Interviewer: The target is a DUF4286 domain-containing protein from Xanthomonadaceae: MSAHCAGGVVYEVTLDLDGAIADEYLQWLRAHIAEICALPGFLGADLHETLEPSAPDGRIGLCVQYRLRDRAALEDYLREHAPRLRADGMARFGGRFNASRRVLRTLPR

The starting nanobody, numbered sequentially along its chain, is: QLQLVESGGGLVQAGGSMRLSCAASRNVDIYSTGWHRQAPGKQRELVAKIYTSGTYYADSVKGRFTISRDNTKNTVYLQMNSLKVEDTAVYYCAALDFSTAEYYWGQGTQVTVSS

Backbone model:
């Protein structure tokens, strides 16, 4: 077990996009992820295309997993930054995407 | 740089079929490939896109057009059936290169549907 795994938190954002705007969304999302990962407590992120469950026809699924130092760092993010950053996505793409979120703790190997 | 070359356009009678091809110079790091069209005096509009996990079709072509991919040839196809005069346009292939976040366009191929 390495200290790198202890106490780490993953903030997972699962996205369901209207296929008509998915390319524009993904271009924006790359910059959005980079902005978030520059905030205190973020260790990095991985962006995935969701293969299963399959998206309904005309929709596309993405999943971003942000790695954070610990739960406290996530709480600070949710309080200090998330409202603005969520509003950015809503202003640009509101009504054309859905997001769901969950919080995970990385277990030791 | 990603390069896209369209082929397959031409003249067809209404009710007919035609298949467009879009050959890409590579498919590594390509997130999506699709087709847009521009009729005279109109804005360019999205027609269909294909992703690893699915497809998208504009309402005006659902049930008539089918997009597909042959990864062995780095080629995406648009099968157009039950063609209408309103489908007359220049059709452009476009792809999003995820590694650069750049959207690349082909030079276009004319599709003309006569009554």

Designer: Every structure and binding effect we discuss is computed, not measured.

Interviewer: Does p.Lys49Phe/p.Leu96Lys in the binder improve binding, or is it a liability?

Designer: It's predicted to be a severe liability. In the parent, the best design so far, Lys49 in CDR2 forms a salt bridge with target Asp23, while Leu96 in CDR3 rests against target Asp23, Leu26 and Gln27. The candidate has no reliable bound structure, possibly because it removes a charge pair and puts a charge beside a hydrophobic residue.

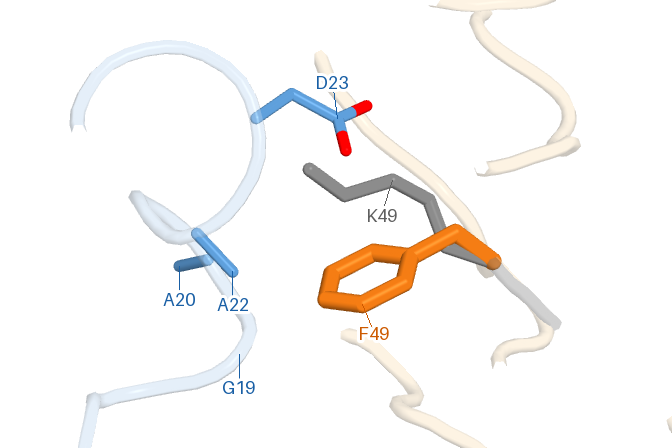
p.Lys49Phe overlaid on the parent's pose near target Gly19 and Asp23, with the old side chain gray, the new orange and target residues blue. Here and below, any dashes link polar atoms that lie close in one sampled model; the discussion ignores those that don't recur across predictions.

Interviewer: How does p.Tyr31Val/p.Thr52Pro/p.Phe98Trp change affinity?

Designer: The prediction is that it rises, so this becomes the parent. Trp98 keeps phenylalanine's contact with target Leu26 and spreads its larger ring onto Arg30 and Leu47. Pro52 sits against target Glu49, which threonine only grazed, while Val31 in CDR1 gives up most of tyrosine's packing. The credit can't be divided among them.

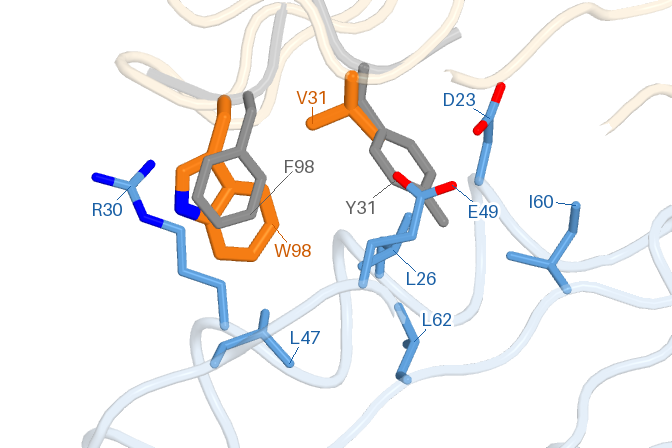
p.Phe98Trp and p.Tyr31Val with target Leu26, Arg30, Leu47 and Leu62.

Interviewer: Suppose p.Tyr51Lys/p.Tyr103Lys were present. Would this become a poorer binder?

Designer: Yes, a far poorer one in the predictions, with no convincing placement. Both parent tyrosines hydrogen-bond to target Asp23, and Tyr51 also lies against target Ala22 and Ile60. Lysines might seem to suit an aspartate, but charge apparently can't replace these rings and hydroxyls.

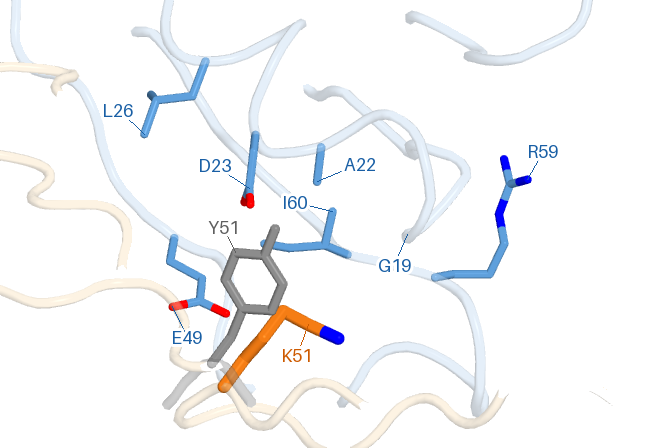
p.Tyr51Lys with target Ala22, Asp23 and Ile60.

Interviewer: Does p.Pro52Lys/p.Thr55Tyr/p.Trp98His bind less well than the parent?

Designer: Yes, much less well, as modelled. Lys52 and Tyr55 add hydrogen bonds to target Glu49, Asp57 and Gly58, but His98 loses tryptophan's packing against target Leu26, Arg30 and Leu47. A polar ring may suit that largely hydrophobic patch poorly.

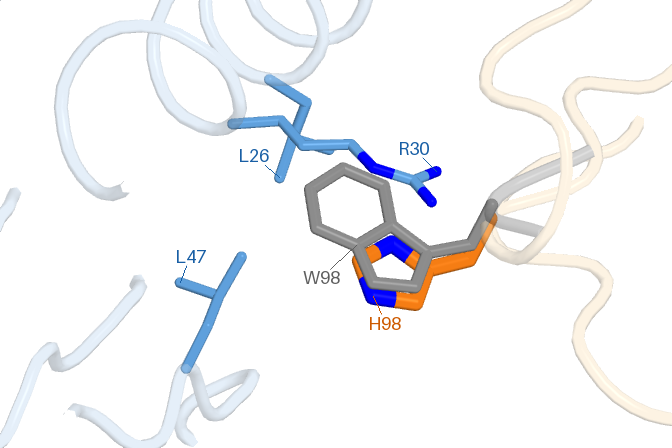
p.Trp98His with target Leu26, Arg30 and Leu47.

Interviewer: Is p.Val31Gly/p.Tyr51Leu/p.Ala101Gly an improvement or a liability?

Designer: A major predicted liability, leaving no trustworthy complex. Leucine can't supply Tyr51's hydrogen bond to target Asp23, and glycine lacks the methyl group of Ala101, which sits against target Arg30. The glycines may also loosen their loops.

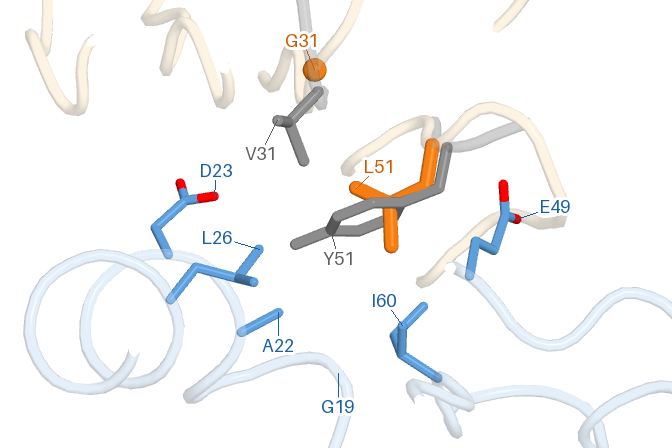
p.Tyr51Leu and p.Val31Gly with target Asp23, Leu26 and Ile60.

Interviewer: What does p.Ser99Asp/p.Thr100Val/p.Ala101Asn/p.Tyr103Gly do to affinity?

Designer: It's expected to lower it sharply. In the parent, this stretch of CDR3 holds the target helix through backbone hydrogen bonds to Gln27 and Arg30, with binder Tyr103 against target Asp23. Losing that tyrosine is a plausible cause, but the candidate's placement is too uncertain to tell.

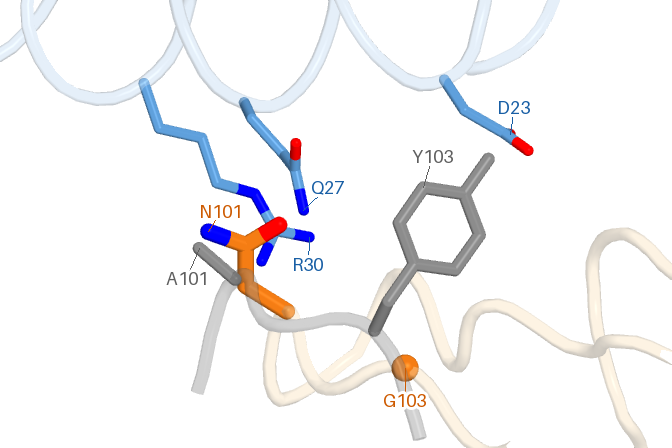
p.Ala101Asn and p.Tyr103Gly with target Asp23, Gln27 and Arg30.

Interviewer: With p.Ser53Thr/p.Ala101Lys, would the nanobody be a poorer binder?

Designer: Yes, it's computed to be far poorer, without a dependable binding position. Ser53 fits against target Glu49 and hydrogen-bonds to it, so threonine's extra methyl might crowd the site. Lys101 would also bring positive charge toward target Arg30, where alanine rests.

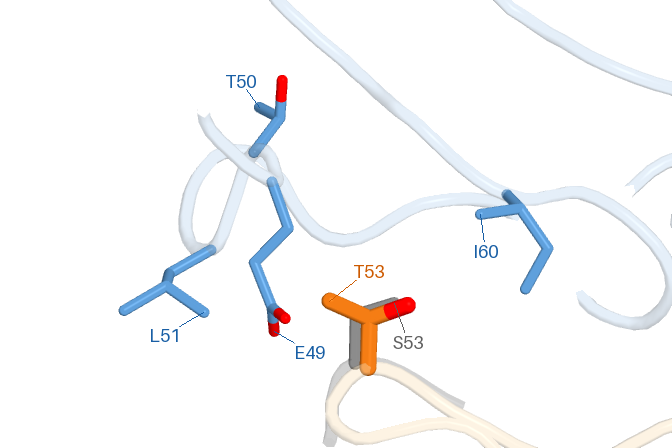
p.Ser53Thr with target Glu49, Thr50 and Leu51.

Interviewer: Does p.Val31Tyr/p.Asp97Gln/p.Trp98Phe bind less well than the parent?

Designer: Yes, predicted binding is weaker. Tyr31 gains packing against target Leu26 and Glu49. Phe98 keeps target Leu47 but no longer lies against Leu26 or Arg30, and binder Ala101 slips off that arginine too, which may outweigh the gain. Binder position 97 makes no lasting contact either way.

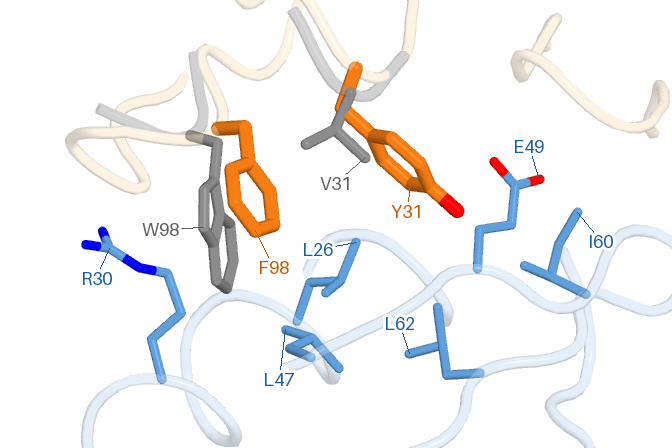
p.Trp98Phe and p.Val31Tyr with target Leu26, Arg30, Leu47 and Glu49.

Interviewer: Does p.Ser32His/p.Pro52Ala/p.Ser99Glu help binding or hurt it?

Designer: It's predicted to hurt. His32 trades serine's hydrogen bond to target Asp23 for contacts with Glu49 and Leu26, and binder Tyr51 loses its bond to the same aspartate. Ala52 and Glu99 preserve their predecessors' contacts, so I suspect the thinner network around target Asp23.

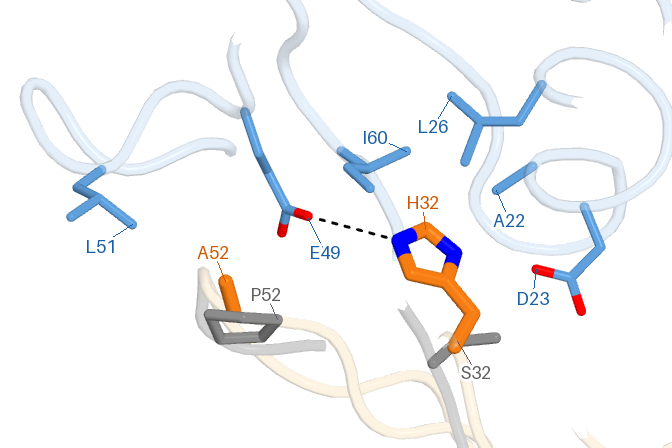
p.Ser32His and p.Pro52Ala with target Asp23, Leu26 and Glu49.

Interviewer: How does affinity respond to p.Ser32Asn/p.Tyr51Leu/p.Pro52Leu/p.Trp98Phe?

Designer: Computed affinity falls steeply, and no credible complex emerges. The replacements alter hydrogen-bond partners of target Asp23, the proline against target Glu49 and the ring over target Leu26 and Leu47. With so much disturbed, none can be blamed alone.

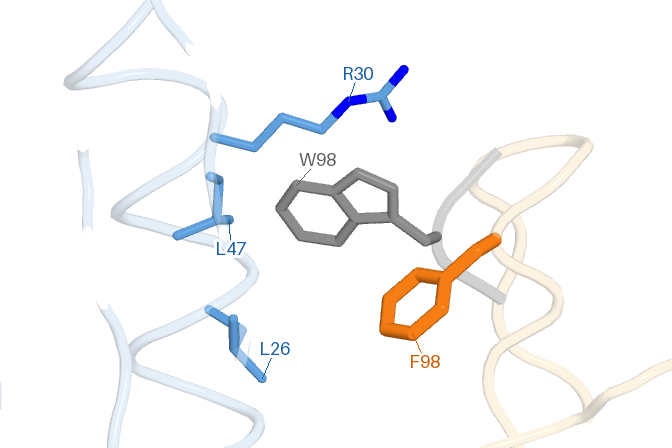
p.Trp98Phe overlaid on the parent's pose, with target Leu26, Arg30 and Leu47.

Interviewer: Suppose the binder carried p.Tyr51Phe/p.Ser53Arg. Would it be poorer?

Designer: Yes, much poorer, by prediction. Phe51 still touches target Ala22 and Ile60 but has no hydroxyl for Asp23. Arg53 forms no salt bridge with target Glu49; it gives up serine's hydrogen bonds there and leans on target Leu51. Packing seems not to compensate for the lost polar contacts.

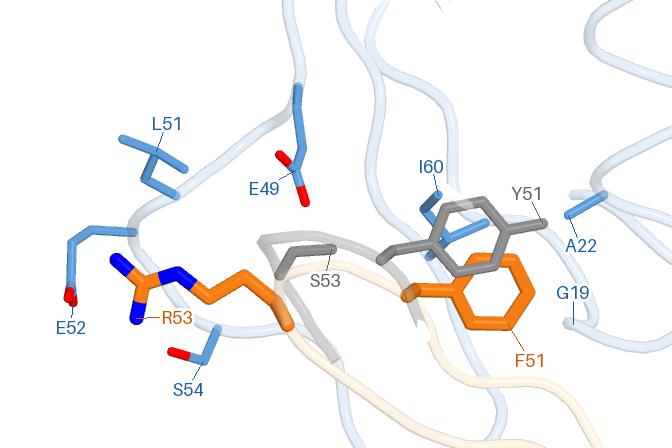
p.Tyr51Phe and p.Ser53Arg with target Ala22, Glu49, Leu51 and Ile60.

Interviewer: Does p.Val28Thr/p.Ala101Leu bind less well than the parent?

Designer: No, it's predicted to bind better, and both replacements carry forward. Leu101 keeps alanine's backbone bond to target Gln27 and extends its packing from target Arg30 onto that glutamine. Binder Lys49 regains a bond to target Gly19's backbone, though Leu96 and Trp98 ease away from target Leu26. Binder position 28 has no stable contact before or after, so any contribution from it is presumably indirect.

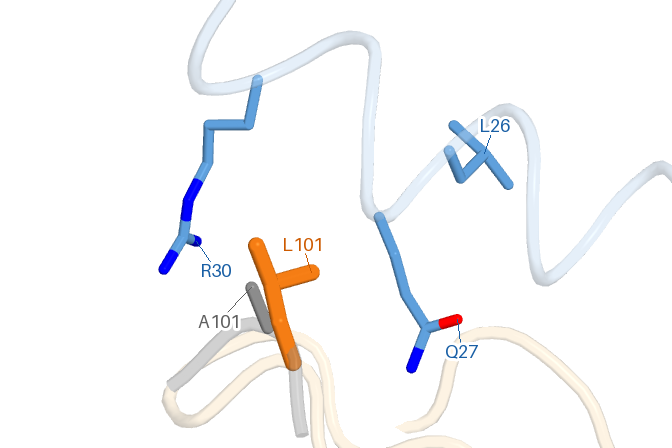
p.Ala101Leu with target Leu26, Gln27 and Arg30.

Interviewer: Does p.Tyr51Ile/p.Thr55Arg/p.Ser99Tyr improve binding, or is it a liability?

Designer: It's a large liability in the modelling, with no settled pose. The parent's Thr55 only brushes target Gly58, and Ser99 holds target Arg30 through its backbone. Tyr51 seems to have most to lose, since isoleucine can't reproduce its hydrogen bonding to target Asp23.

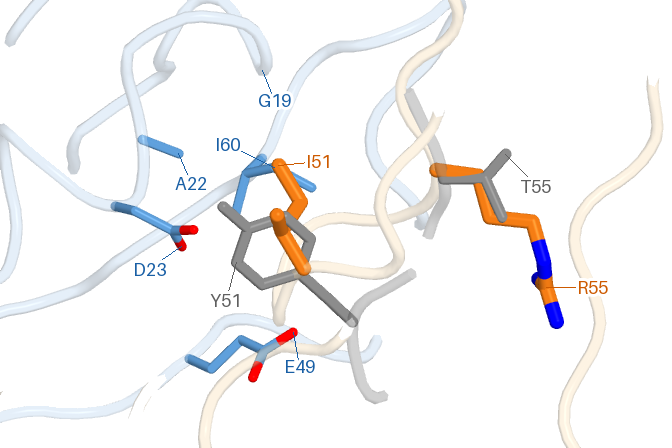
p.Tyr51Ile and p.Thr55Arg overlaid on the parent's pose, with target Ala22, Asp23 and Ile60.

Interviewer: How does p.Val31Gly/p.Lys49Asn/p.Leu96His/p.Trp98Tyr change affinity?

Designer: Predicted affinity drops greatly, and the binder can't be placed reliably. Neutral asparagine can't keep Lys49's salt bridge to target Asp23. More polar residues also replace Leu96, against target Asp23 and Gln27, and Trp98, against target Arg30 and Leu47. Either kind of change could be responsible.

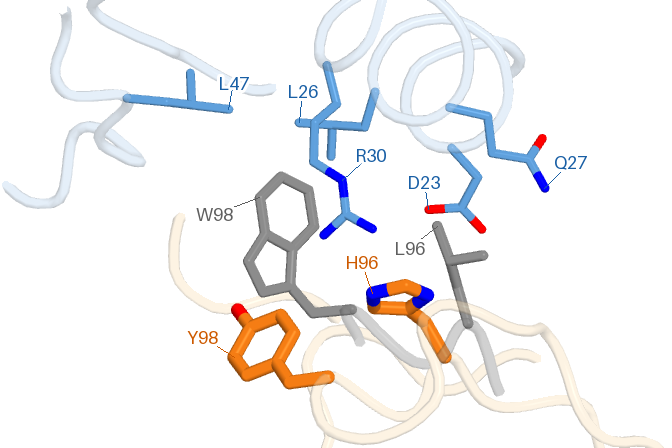
p.Trp98Tyr and p.Leu96His overlaid on the parent's pose, with target Asp23, Gln27, Arg30 and Leu47.

Interviewer: Would p.Tyr51Leu/p.Tyr56Phe make this a poorer binder?

Designer: Yes, it's expected to be far poorer, with no clear bound arrangement. Phenylalanine could plausibly preserve Tyr56's packing against target Gly19 and Ala20. Leu51 is the likelier cause, lacking both the ring that meets target Ile60 and the hydroxyl that meets target Asp23.

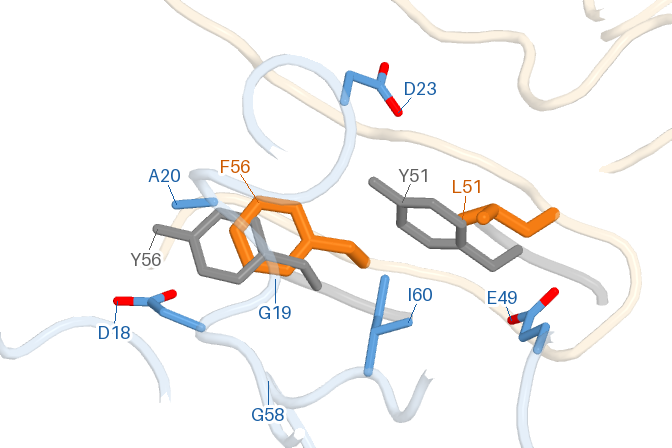
p.Tyr51Leu and p.Tyr56Phe with target Gly19, Ala20, Asp23 and Ile60.

Interviewer: Does p.Gly54Ser/p.Tyr56Phe/p.Trp98Leu/p.Leu101Gly bind less well than the parent?

Designer: No, modelled binding improves, making it the new parent. Where glycine hardly met the target, Ser54 hydrogen-bonds to target Glu49 through backbone and side chain. Phe56 adds target Gly58 to its contacts, and the binder's framework Lys62 gains a salt bridge with target Asp57. Leu98 trades packing against target Arg30 and Leu47 for Leu26, and Gly101 sheds leucine's packing, but both keep their backbone bonds. The gains around CDR2 may outweigh those losses, though no replacement is isolated.

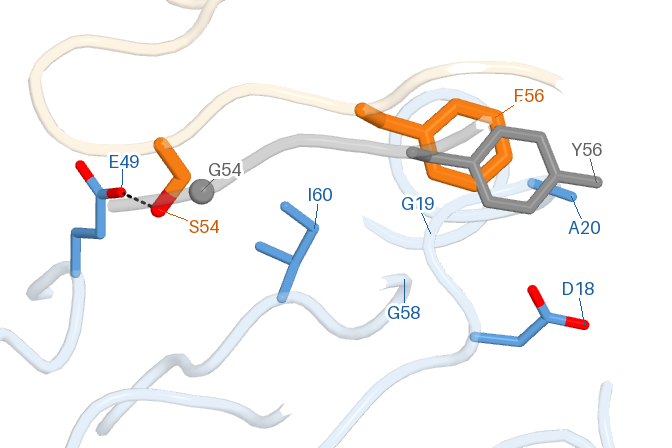
p.Tyr56Phe and p.Gly54Ser with target Gly19, Ala20, Glu49 and Gly58.

Interviewer: Is p.Tyr51Phe/p.Glu102Tyr a help or a liability?

Designer: A serious liability, the predictions say. Phe51 keeps target Leu26 and Ile60 and adds Ala22, but loses the hydrogen bond to Asp23. Binder position 102 has no persistent contact in either form. That points to Tyr51's hydroxyl, although removing Glu102's charge could matter indirectly.

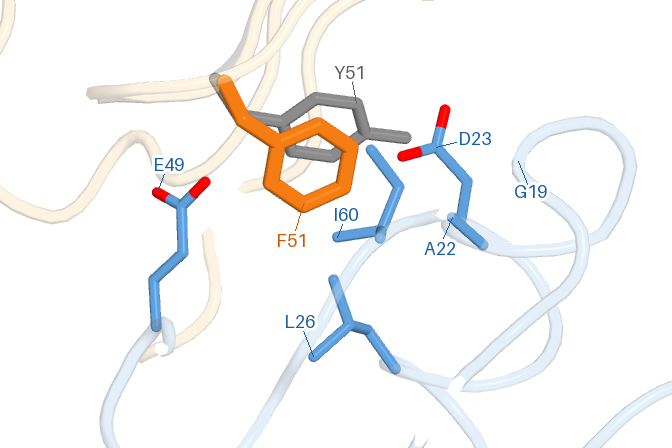
p.Tyr51Phe with target Ala22, Asp23, Leu26 and Ile60.

Interviewer: What happens to affinity with p.Thr33Ala/p.Phe56Tyr/p.Leu98Phe/p.Gly101Asn?

Designer: It's predicted to fall. Tyr56 matches phenylalanine's contacts, binder position 33 stays unengaged, and Phe98 and Asn101 add contacts across target Gln27, Arg30 and Leu47. However, binder Leu96 leaves target Asp23, and Ser99 loses its backbone bond to target Arg30. These mixed changes don't clearly explain the decline.

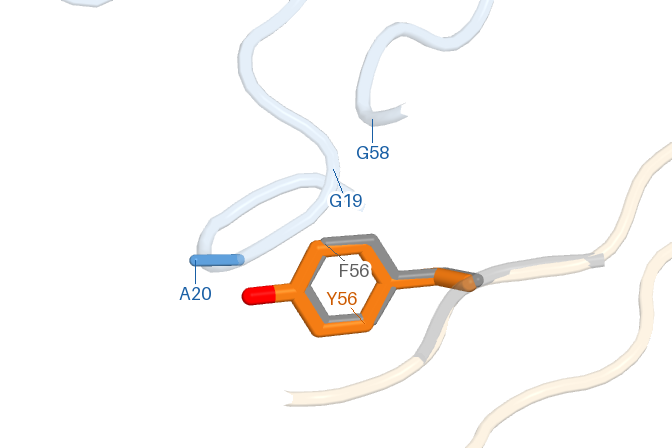
p.Phe56Tyr with target Gly19, Ala20 and Gly58.

Interviewer: Suppose p.Thr28Val/p.Ser32Thr/p.Ser54Gly/p.Leu98Trp were present. Would binding be poorer?

Designer: Yes, far poorer, as computed. Thr32 keeps the bond to target Asp23 and Val28 stays out of steady contact, but Gly54 loses serine's bonds to target Glu49, and Trp98 loses the backbone bond to target Arg30. Binder Tyr51 switches its hydrogen bond from target Asp23 to Gly19, and Lys62 parts from target Asp57. A new bond from binder Ser53 to target Glu49 apparently can't compensate.

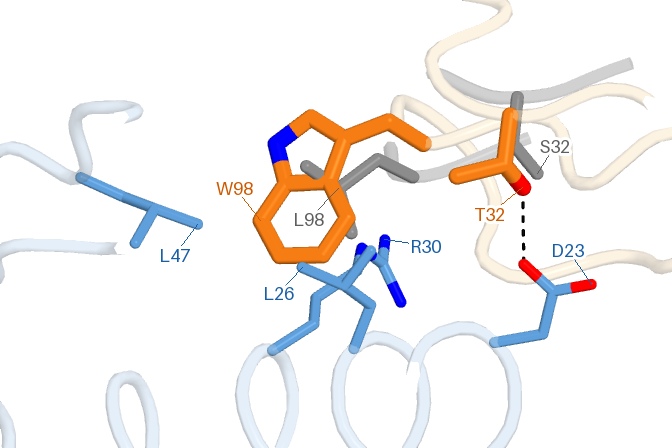
p.Leu98Trp and p.Ser32Thr with target Asp23, Leu26, Arg30 and Leu47.

Interviewer: Which design is best overall?

Designer: The current parent, which differs from the start by p.Val28Thr/p.Tyr31Val/p.Thr52Pro/p.Gly54Ser/p.Tyr56Phe/p.Phe98Leu/p.Ala101Gly. It's predicted to bind far better than the starting nanobody, with a confidently modelled interface. Its sequence is: QLQLVESGGGLVQAGGSMRLSCAASRNTDIVSTGWHRQAPGKQRELVAKIYPSSTFYADSVKGRFTISRDNTKNTVYLQMNSLKVEDTAVYYCAALDLSTGEYYWGQGTQVTVSS

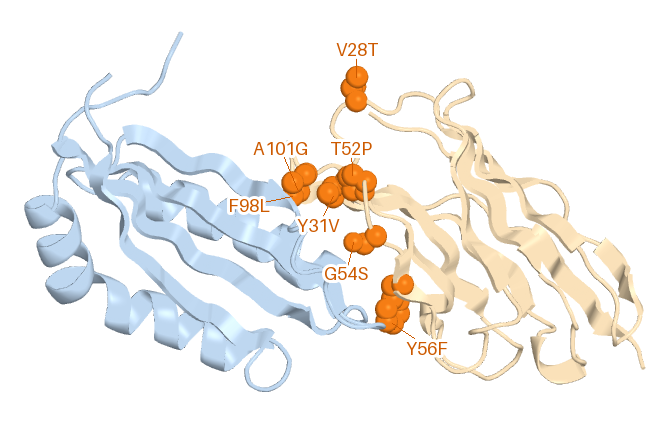
The final complex, with the target pale blue, the binder pale orange and side chains that differ from the start as orange spheres.

Interviewer: What does this target want from a binder?

Designer: The predictions favor surrounding target Asp23 with a positive Lys49 and hydroxyls from Ser32, Tyr51 and Tyr103. Tyr51 has the strongest support: every candidate replacing it fares far worse, even with phenylalanine, though each carries other replacements too. They also favor small hydrogen-bonding residues, Ser53 and Ser54, facing target Glu49, and Lys62 opposite target Asp57.

Around these, they favor hydrophobic packing: binder Phe56 against target Gly19, Ala20 and Gly58, Leu96 along the target helix, and Val31 and Leu98 against target Leu26. Binder residues 98 to 101 hold target Gln27 and Arg30 through backbone bonds, and side-chain size there seems to depend on context. Tryptophan and leucine at 98, and leucine and glycine at 101, all appear in improved candidates.

The predictions argue against stripping target Asp23 of its partners, putting polar rings at binder position 98, or adding lysine or arginine simply because an acidic target residue is near. They favor extra packing when the hydrogen-bond network stays intact.